The target is a DUF234 domain-containing protein from Enterocloster: MRNGFSAEEQTILYGVTGGIPEYLSRIYINRSMDKNIIELFFEESGRVFEDICQQYLYHPQIYTKLPFLPGNTGRWWGTDPVKKRQEEIDIMAIQDNQALLCECKWRNVPVNIEITKQLLDRGKLFHYDQIFYFLFSKTGFTKEVLEYQKQDSSLFLIPFDKICLLK

The starting design is a 64-residue minibinder: ESLLARAKRAFRRFSRRGDSEAAARIQRAMKIVILYETGLSPSPSEEDYEEARRIIEELIEAAR

The site combines hydrophobic target residues (Pro67, Phe132, Phe156, Ile158) with polar ones (Lys65, Gln98, Asp129, Gln130, Gln149, Ser153, Lys162) and accessible backbone. The binder meets it with its first two helices and the loop that follows. All structures and outcomes here are computed, not measured in a laboratory. Each trial modifies the best design so far, called the reference, and is compared with it.

## Trial 1: Gln27→Leu

Binder Gln27, in helix 2, rests against target Phe132 and Ser153 and hydrogen-bonds to the serine. Introducing leucine sharply decreases predicted affinity. No reliable bound structure emerges, but a branched hydrocarbon may be a poor neighbour for the polar Ser153.

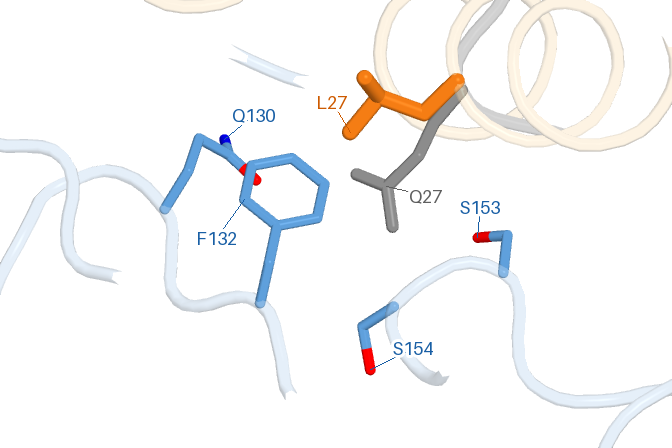
Gln27→Leu overlaid on the reference pose near target Gln130, Phe132 and Ser153, with the old side chain gray, the new one orange and target residues blue. In every panel, a dashed line is a polar contact in that particular model; the text counts only contacts that most of the models share.

## Trial 2: Lys31→Tyr/Ile34→Val/Thr38→Val

In binder helix 2, Lys31 hydrogen-bonds to the backbone of target Gln149, Asp152 and Leu155. Ile34 touches target Lys65, Pro67 and Phe156, and Thr38 meets target Ile62 and Lys65. The mutant is expected to bind far less avidly than the reference. Its placement is uncertain. Tyrosine probably cannot replace an ammonium group serving several backbone carbonyls, though either valine may also contribute.

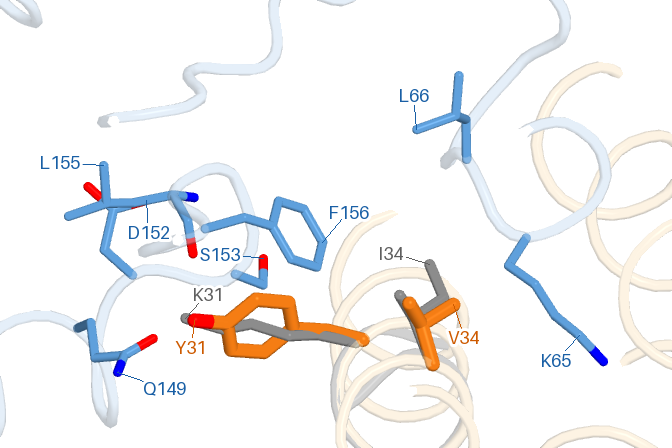
Lys31→Tyr/Ile34→Val overlaid on the reference pose near target Lys65, Gln149, Asp152 and Phe156.

## Trial 3: Phe11→Tyr/Ser15→Gln/Gln27→Val/Glu37→Tyr

In binder helix 1, Phe11 lies against target Gln130 and Phe132, while Ser15 grazes that glutamine. Binder Gln27 bonds to target Ser153, and Glu37 forms a salt bridge with target Lys65. According to the prediction, these substitutions likely diminish binding greatly. Without a dependable pose, the cause cannot be assigned to any one of them.

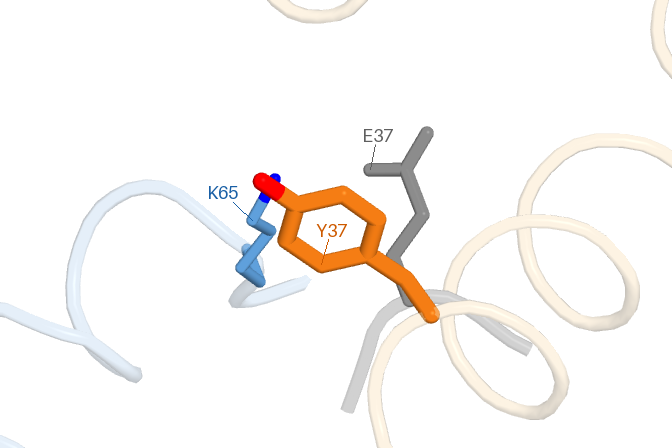
Glu37→Tyr overlaid on the reference pose beside target Lys65.

## Trial 4: Lys8→Asn/Gln27→Ser/Ile32→Thr/Pro44→Ile

Binder Lys8, in helix 1, hydrogen-bonds to the backbone of target Thr64 and Leu66, and Gln27 contacts target Phe132 and Ser153. Binder Ile32 and Pro44 have no lasting target partner. With all four replaced, predicted binding deteriorates steeply. The complex is too uncertain to show why, and a joint result says little about each substitution.

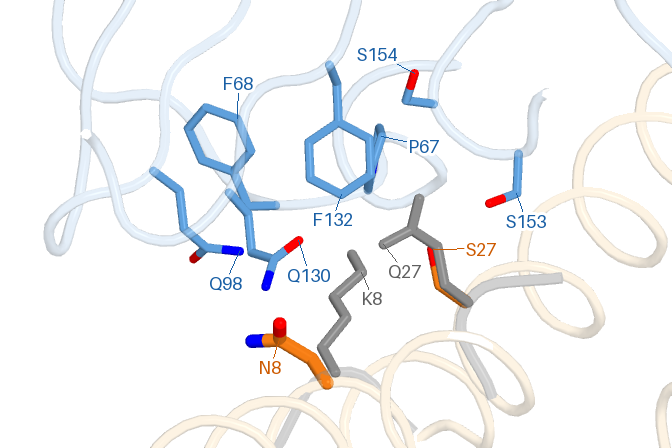
Lys8→Asn/Gln27→Ser overlaid on the reference pose near target Pro67, Gln98, Phe132 and Ser153.

## Trial 5: Arg12→Leu/Leu35→Phe/Glu37→Arg

Binder Arg12 brushes target Gln98, Leu35 brushes target Phe156, and Glu37 pairs with target Lys65. The computed verdict is a probable large impairment. No trustworthy pose results. Arginine at position 37 could turn an attraction to the lysine into repulsion, although that substitution is not isolated.

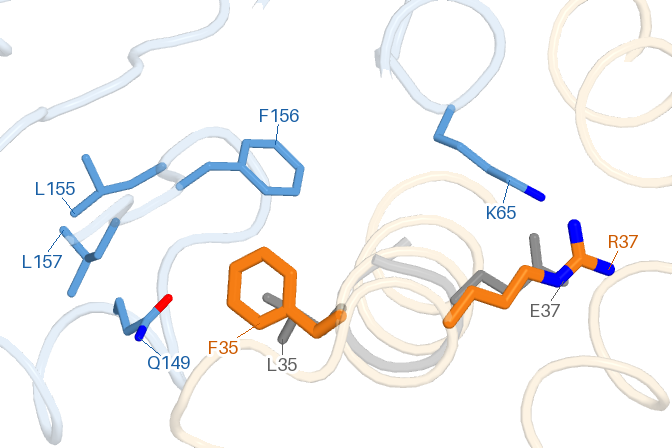
Leu35→Phe/Glu37→Arg overlaid on the reference pose near target Lys65 and Phe156.

## Trial 6: Gln27→Tyr

This substitution puts an aromatic ring where the binder's glutamine meets target Phe132 and Ser153. Introducing it greatly decreases predicted affinity. The binder cannot be placed reliably. Since tyrosine can still hydrogen-bond, its bulk and shape are plausible culprits.

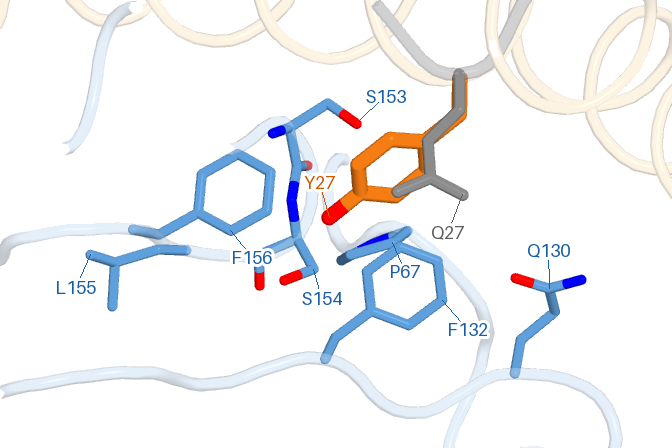
Gln27→Tyr overlaid on the reference pose near target Phe132, Ser153 and Phe156.

## Trial 7: Gln27→His/Lys31→Trp/Ile34→Leu/Ser41→Val

Binder Gln27 and Lys31 engage the target loop around Ser153, Ile34 covers target Pro67 and Phe156, and Ser41 bonds through its backbone to target Gln149. The mutant is predicted to bind much less avidly. Its pose is unresolved. Tryptophan would struggle to reproduce the lysine's hydrogen bonds, which is one possible cause among several.

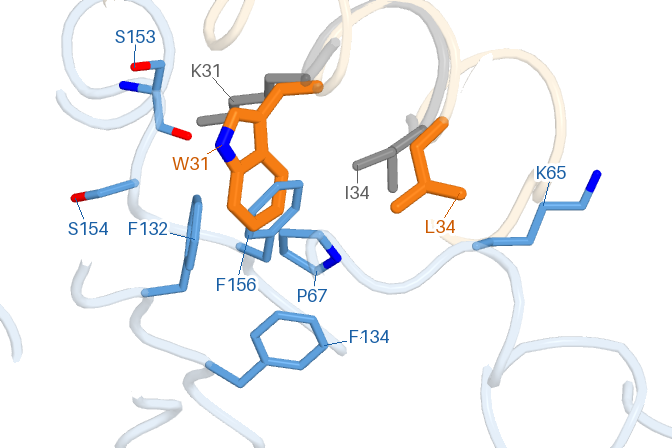
Lys31→Trp/Ile34→Leu overlaid on the reference pose near target Pro67, Ser153 and Phe156.

## Trial 8: Arg28→Gln

Binder Arg28, in helix 2, leans on target Ser153. From what the modelling says, glutamine likely diminishes binding severely. There is no convincing pose, and the modest original contact does not explain so large an effect. The positive charge may matter near target Asp152.

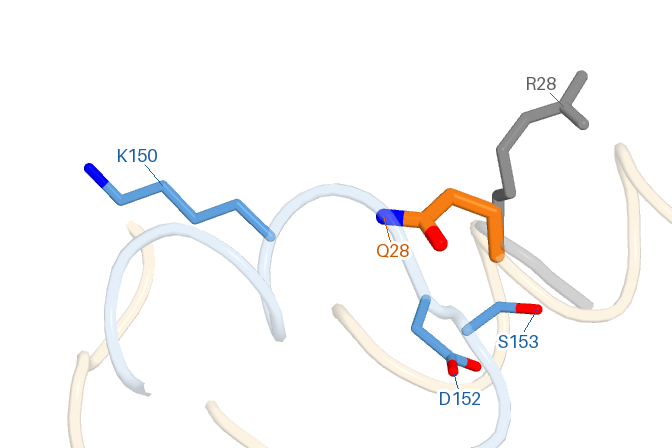
Arg28→Gln with target Lys150, Asp152 and Ser153.

## Trial 9: Lys8→Asn

Binder Lys8 reaches the backbone of target Thr64 and Leu66 and lies against target Pro67. With asparagine there, predicted binding improves greatly. Asn8 hydrogen-bonds to the backbone of target Pro67 and to target Gln98. A short amide that both donates and accepts hydrogen bonds seems to suit this polar spot. This becomes the reference, and it suggests that the accompanying substitutions drove the loss in trial 4.

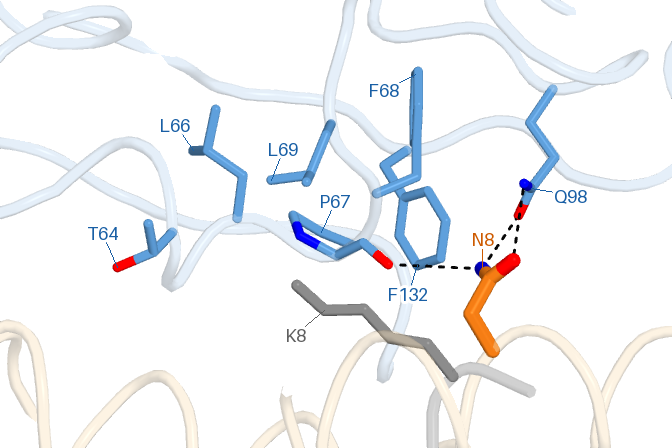
Lys8→Asn with target Thr64, Leu66, Pro67 and Gln98.

## Trial 10: Phe14→Leu/Met30→Arg/Glu37→Gly

Binder Phe14, in helix 1, has no persistent target contact. In helix 2, Met30 touches target Pro67 and Glu37 touches target Lys65. The prediction is a probable improvement, and all three substitutions carry forward.

Arg30 hydrogen-bonds to target Gln130, and the Gly37 backbone to target Lys65. Elsewhere, binder Arg12 gains a salt bridge with target Asp129, Leu35 settles against target Phe156, and Asn8 trades its bond to target Pro67 for one to Gln130. Binder Gln27 loses hydrogen bonds to target Gln130 and Ser153. The new polar contacts around target Asp129 and Gln130 may explain the gain, but the credit belongs to the set.

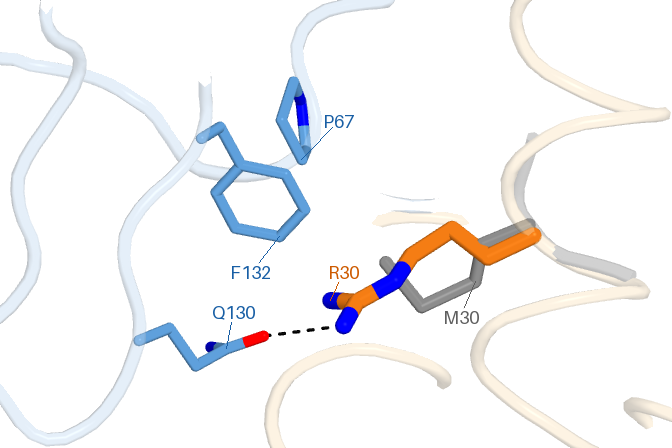
Met30→Arg with target Pro67, Gln130 and Phe132.

## Trial 11: Gln27→Leu

In this reference, binder Gln27 simply rests on target Ser153. Introducing leucine decreases predicted affinity. Leu27 only skims target Gln130 and Ser153. Binder Asn8 switches from target Gln130 back to Pro67, Arg16 loses a salt bridge with target Asp129, and Gly37 loses its bond to target Lys65. The glutamine has no hydrogen bond left to forfeit, so leucine itself probably fits poorly.

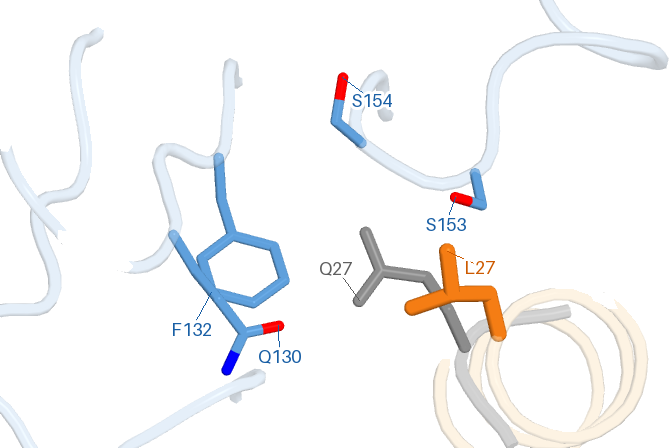
Gln27→Leu with target Gln130, Phe132 and Ser153.

## Trial 12: Asn8→Leu/Gln27→Leu/Lys31→Arg/Leu40→Ile

Binder Asn8 bonds to target Gln98 and Gln130, Gln27 and Lys31 meet the target's Ser153 loop, and Leu40 touches target Ile158 and Lys162. This mutant is expected to bind far less avidly. No credible complex emerges. Leucine cannot make the asparagine's hydrogen bonds, which may compound the penalty already seen for Gln27→Leu.

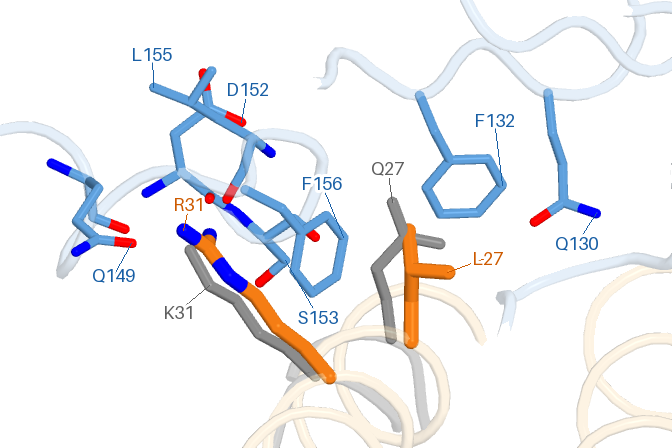
Gln27→Leu/Lys31→Arg overlaid on the reference pose near target Gln149, Asp152, Ser153 and Leu155.

## Trial 13: Leu40→Met

Leu40, in the binder loop, sits against target Ile158 and Lys162. By the prediction, methionine likely diminishes binding a great deal. Met40 reaches target Tyr56, Phe134, Phe156 and Ile158, but the backbones of binder Gly39 and Ser41 lose their bonds to target Lys162 and Gln149, respectively. The longer side chain may displace the loop, costing more than the extra hydrophobic contact returns.

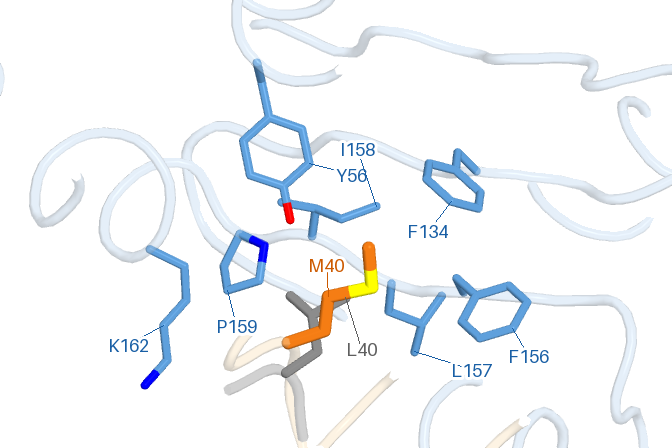
Leu40→Met with target Tyr56, Phe134, Phe156, Ile158 and Lys162.

## Trial 14: Pro42→Gly

Pro42, in the same binder loop, lightly touches target Gln149. With glycine, predicted binding deteriorates. Gly42 has no stable contact, binder Ser41 loses its backbone bond to target Gln149, and Gln27 shifts from target Ser153 to Gln130. Proline restricts backbone motion, so it probably helps by holding the loop in shape.

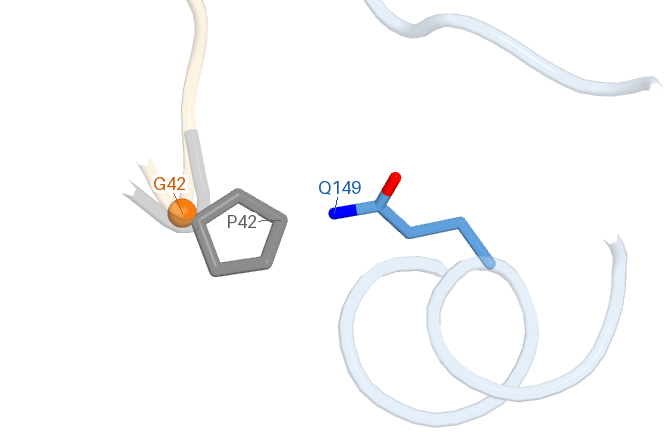
Pro42→Gly with target Gln149.

## Trial 15: Leu4→His/Phe11→Tyr/Arg30→Glu

Binder Leu4, in helix 1, contacts target Lys65, while Phe11 and Arg30 both engage target Gln130. The computed result is a probable severe impairment. With no reliable pose, the cause stays open. Phe11→Tyr also features in trial 3, but neither trial isolates it, and the charge reversal at position 30 could matter as much.

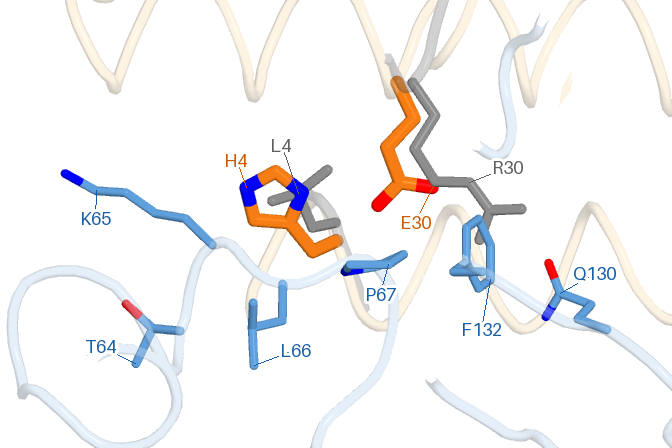
Leu4→His/Arg30→Glu overlaid on the reference pose near target Lys65, Pro67 and Gln130.

## Trial 16: Arg12→Lys/Ile26→Val/Gln27→Gly/Ile32→Thr

Binder Arg12, in helix 1, forms salt bridges with target Asp96 and Asp129 and touches Gln98. In binder helix 2, Gln27 rests on target Ser153, while Ile26 and Ile32 lack steady partners. Introducing these substitutions increases predicted affinity, making this the reference.

Lys12 keeps the bridge to target Asp129, and Gly27 just grazes target Ser153. Binder Asn8 regains its bond to target Pro67 and now reaches Gln130 through its own backbone, while binder Leu4 and Gly37 lose their interactions with target Lys65. These contacts do not clearly explain the gain. Removing bulk at position 27 might help the helices settle, but glycine is not tested alone.

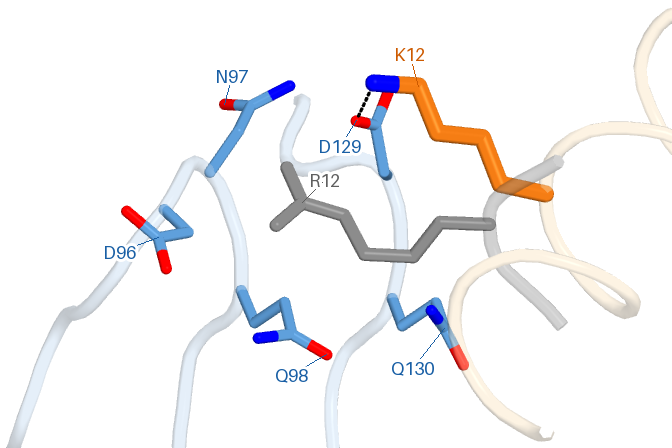
Arg12→Lys with target Asp96, Gln98 and Asp129.

## Trial 17: Arg25→Glu

Binder Arg25, in helix 2, makes no sustained target contact. The mutant is expected to bind about as the reference does, and is not kept. Glu25 also finds no partner, which probably explains why reversing the charge matters so little.

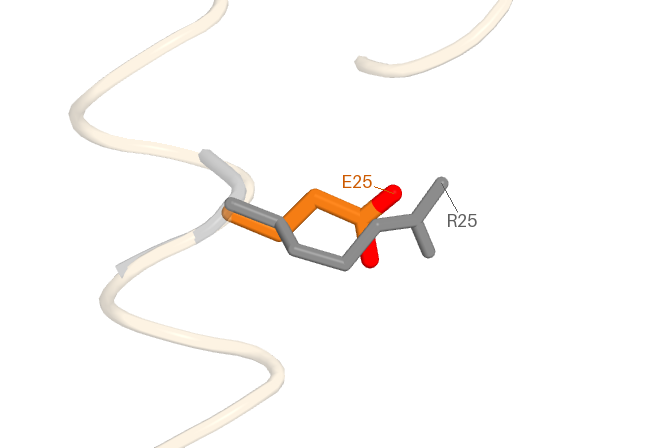
Arg25→Glu, with no target residue close enough to draw.

## Trial 18: Gly27→Phe/Arg30→Leu/Lys31→Arg/Ile34→Phe

Along binder helix 2, Gly27 lies near target Ser153, Arg30 meets target Gln130 and Phe132, Lys31 bonds to the target backbone, and Ile34 covers target Pro67 and Phe156. The modelling says this set likely diminishes binding drastically. No dependable pose remains. Two added rings could crowd the interface, and the other substitutions could disrupt its hydrogen bonds.

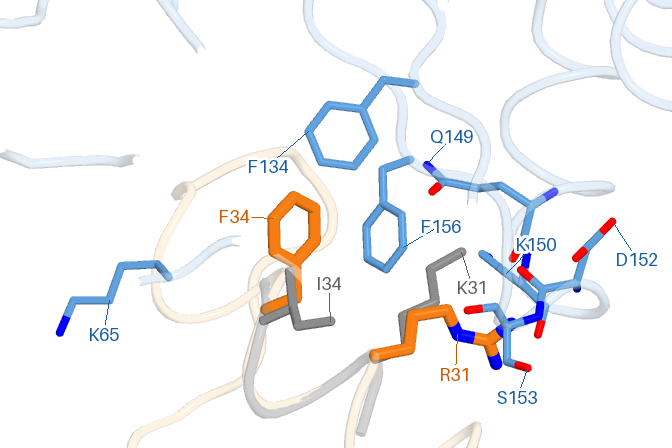
Lys31→Arg/Ile34→Phe overlaid on the reference pose near target Lys65, Gln149, Asp152 and Phe156.

## Trial 19: Arg16→Lys

Binder Arg16, in helix 1, forms a salt bridge with target Asp129. With lysine, predicted binding holds roughly steady, and the reference stays. Lys16 makes only glancing contact with the aspartate. The bridge may be dispensable because binder Lys12 already pairs with that residue.

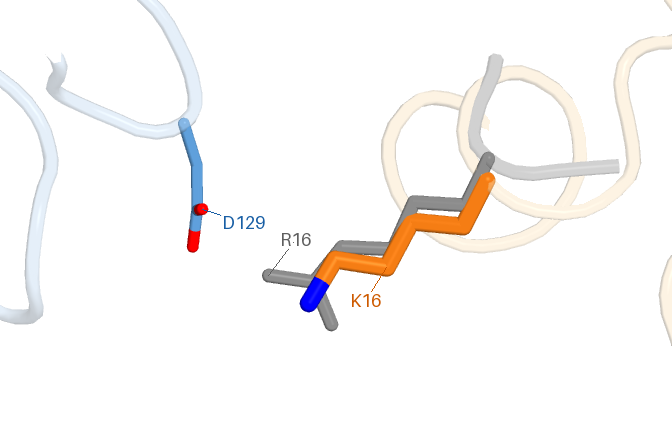
Arg16→Lys with target Asp129.

## What this target wants

The best design overall comes from trial 16: ESLLARANRAFKRLSRRGDSEAAARVGRARKTVILYGTGLSPSPSEEDYEEARRIIEELIEAAR

It carries Lys8→Asn/Arg12→Lys/Phe14→Leu/Ile26→Val/Gln27→Gly/Met30→Arg/Ile32→Thr/Glu37→Gly. Its interface is confidently modelled, and it is predicted to bind far better than the starting design.

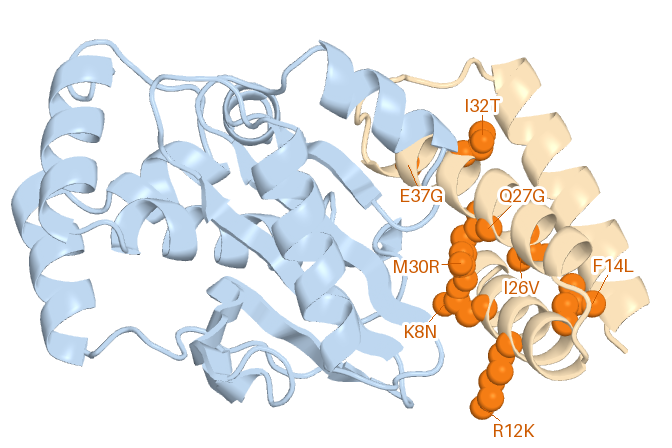
The final complex, with the target pale blue, the binder pale orange and side chains that differ from the start as orange spheres.

On binder helix 1, the predictions favor a short amide at position 8, bonding to target Gln98 and the Pro67 backbone. This is the only gain traced to a single substitution. The favored design also keeps Phe11 against target Gln130 and a positive charge at position 12 beside target Asp129.

On helix 2, they favor Arg30 against target Gln130 and Phe132, Lys31 among the backbone carbonyls of target Gln149, Asp152 and Leu155, aliphatic Ile34 and Leu35 over target Phe156, and Thr38 by target Ile62 and Lys65. These preferences rest on contacts and combined substitutions, whereas the case for keeping binder Arg28 is direct. Position 27 accommodates glutamine or, in the final combination, glycine.

In the binder loop, they favor Leu40 against target Ile158 and Lys162, the Gly39 backbone bonded to that lysine, and proline at position 42. They argue against leucine or tyrosine at 27, methionine at 40 and glycine at 42, and for caution with Lys31, since every set replacing it is predicted to bind far worse.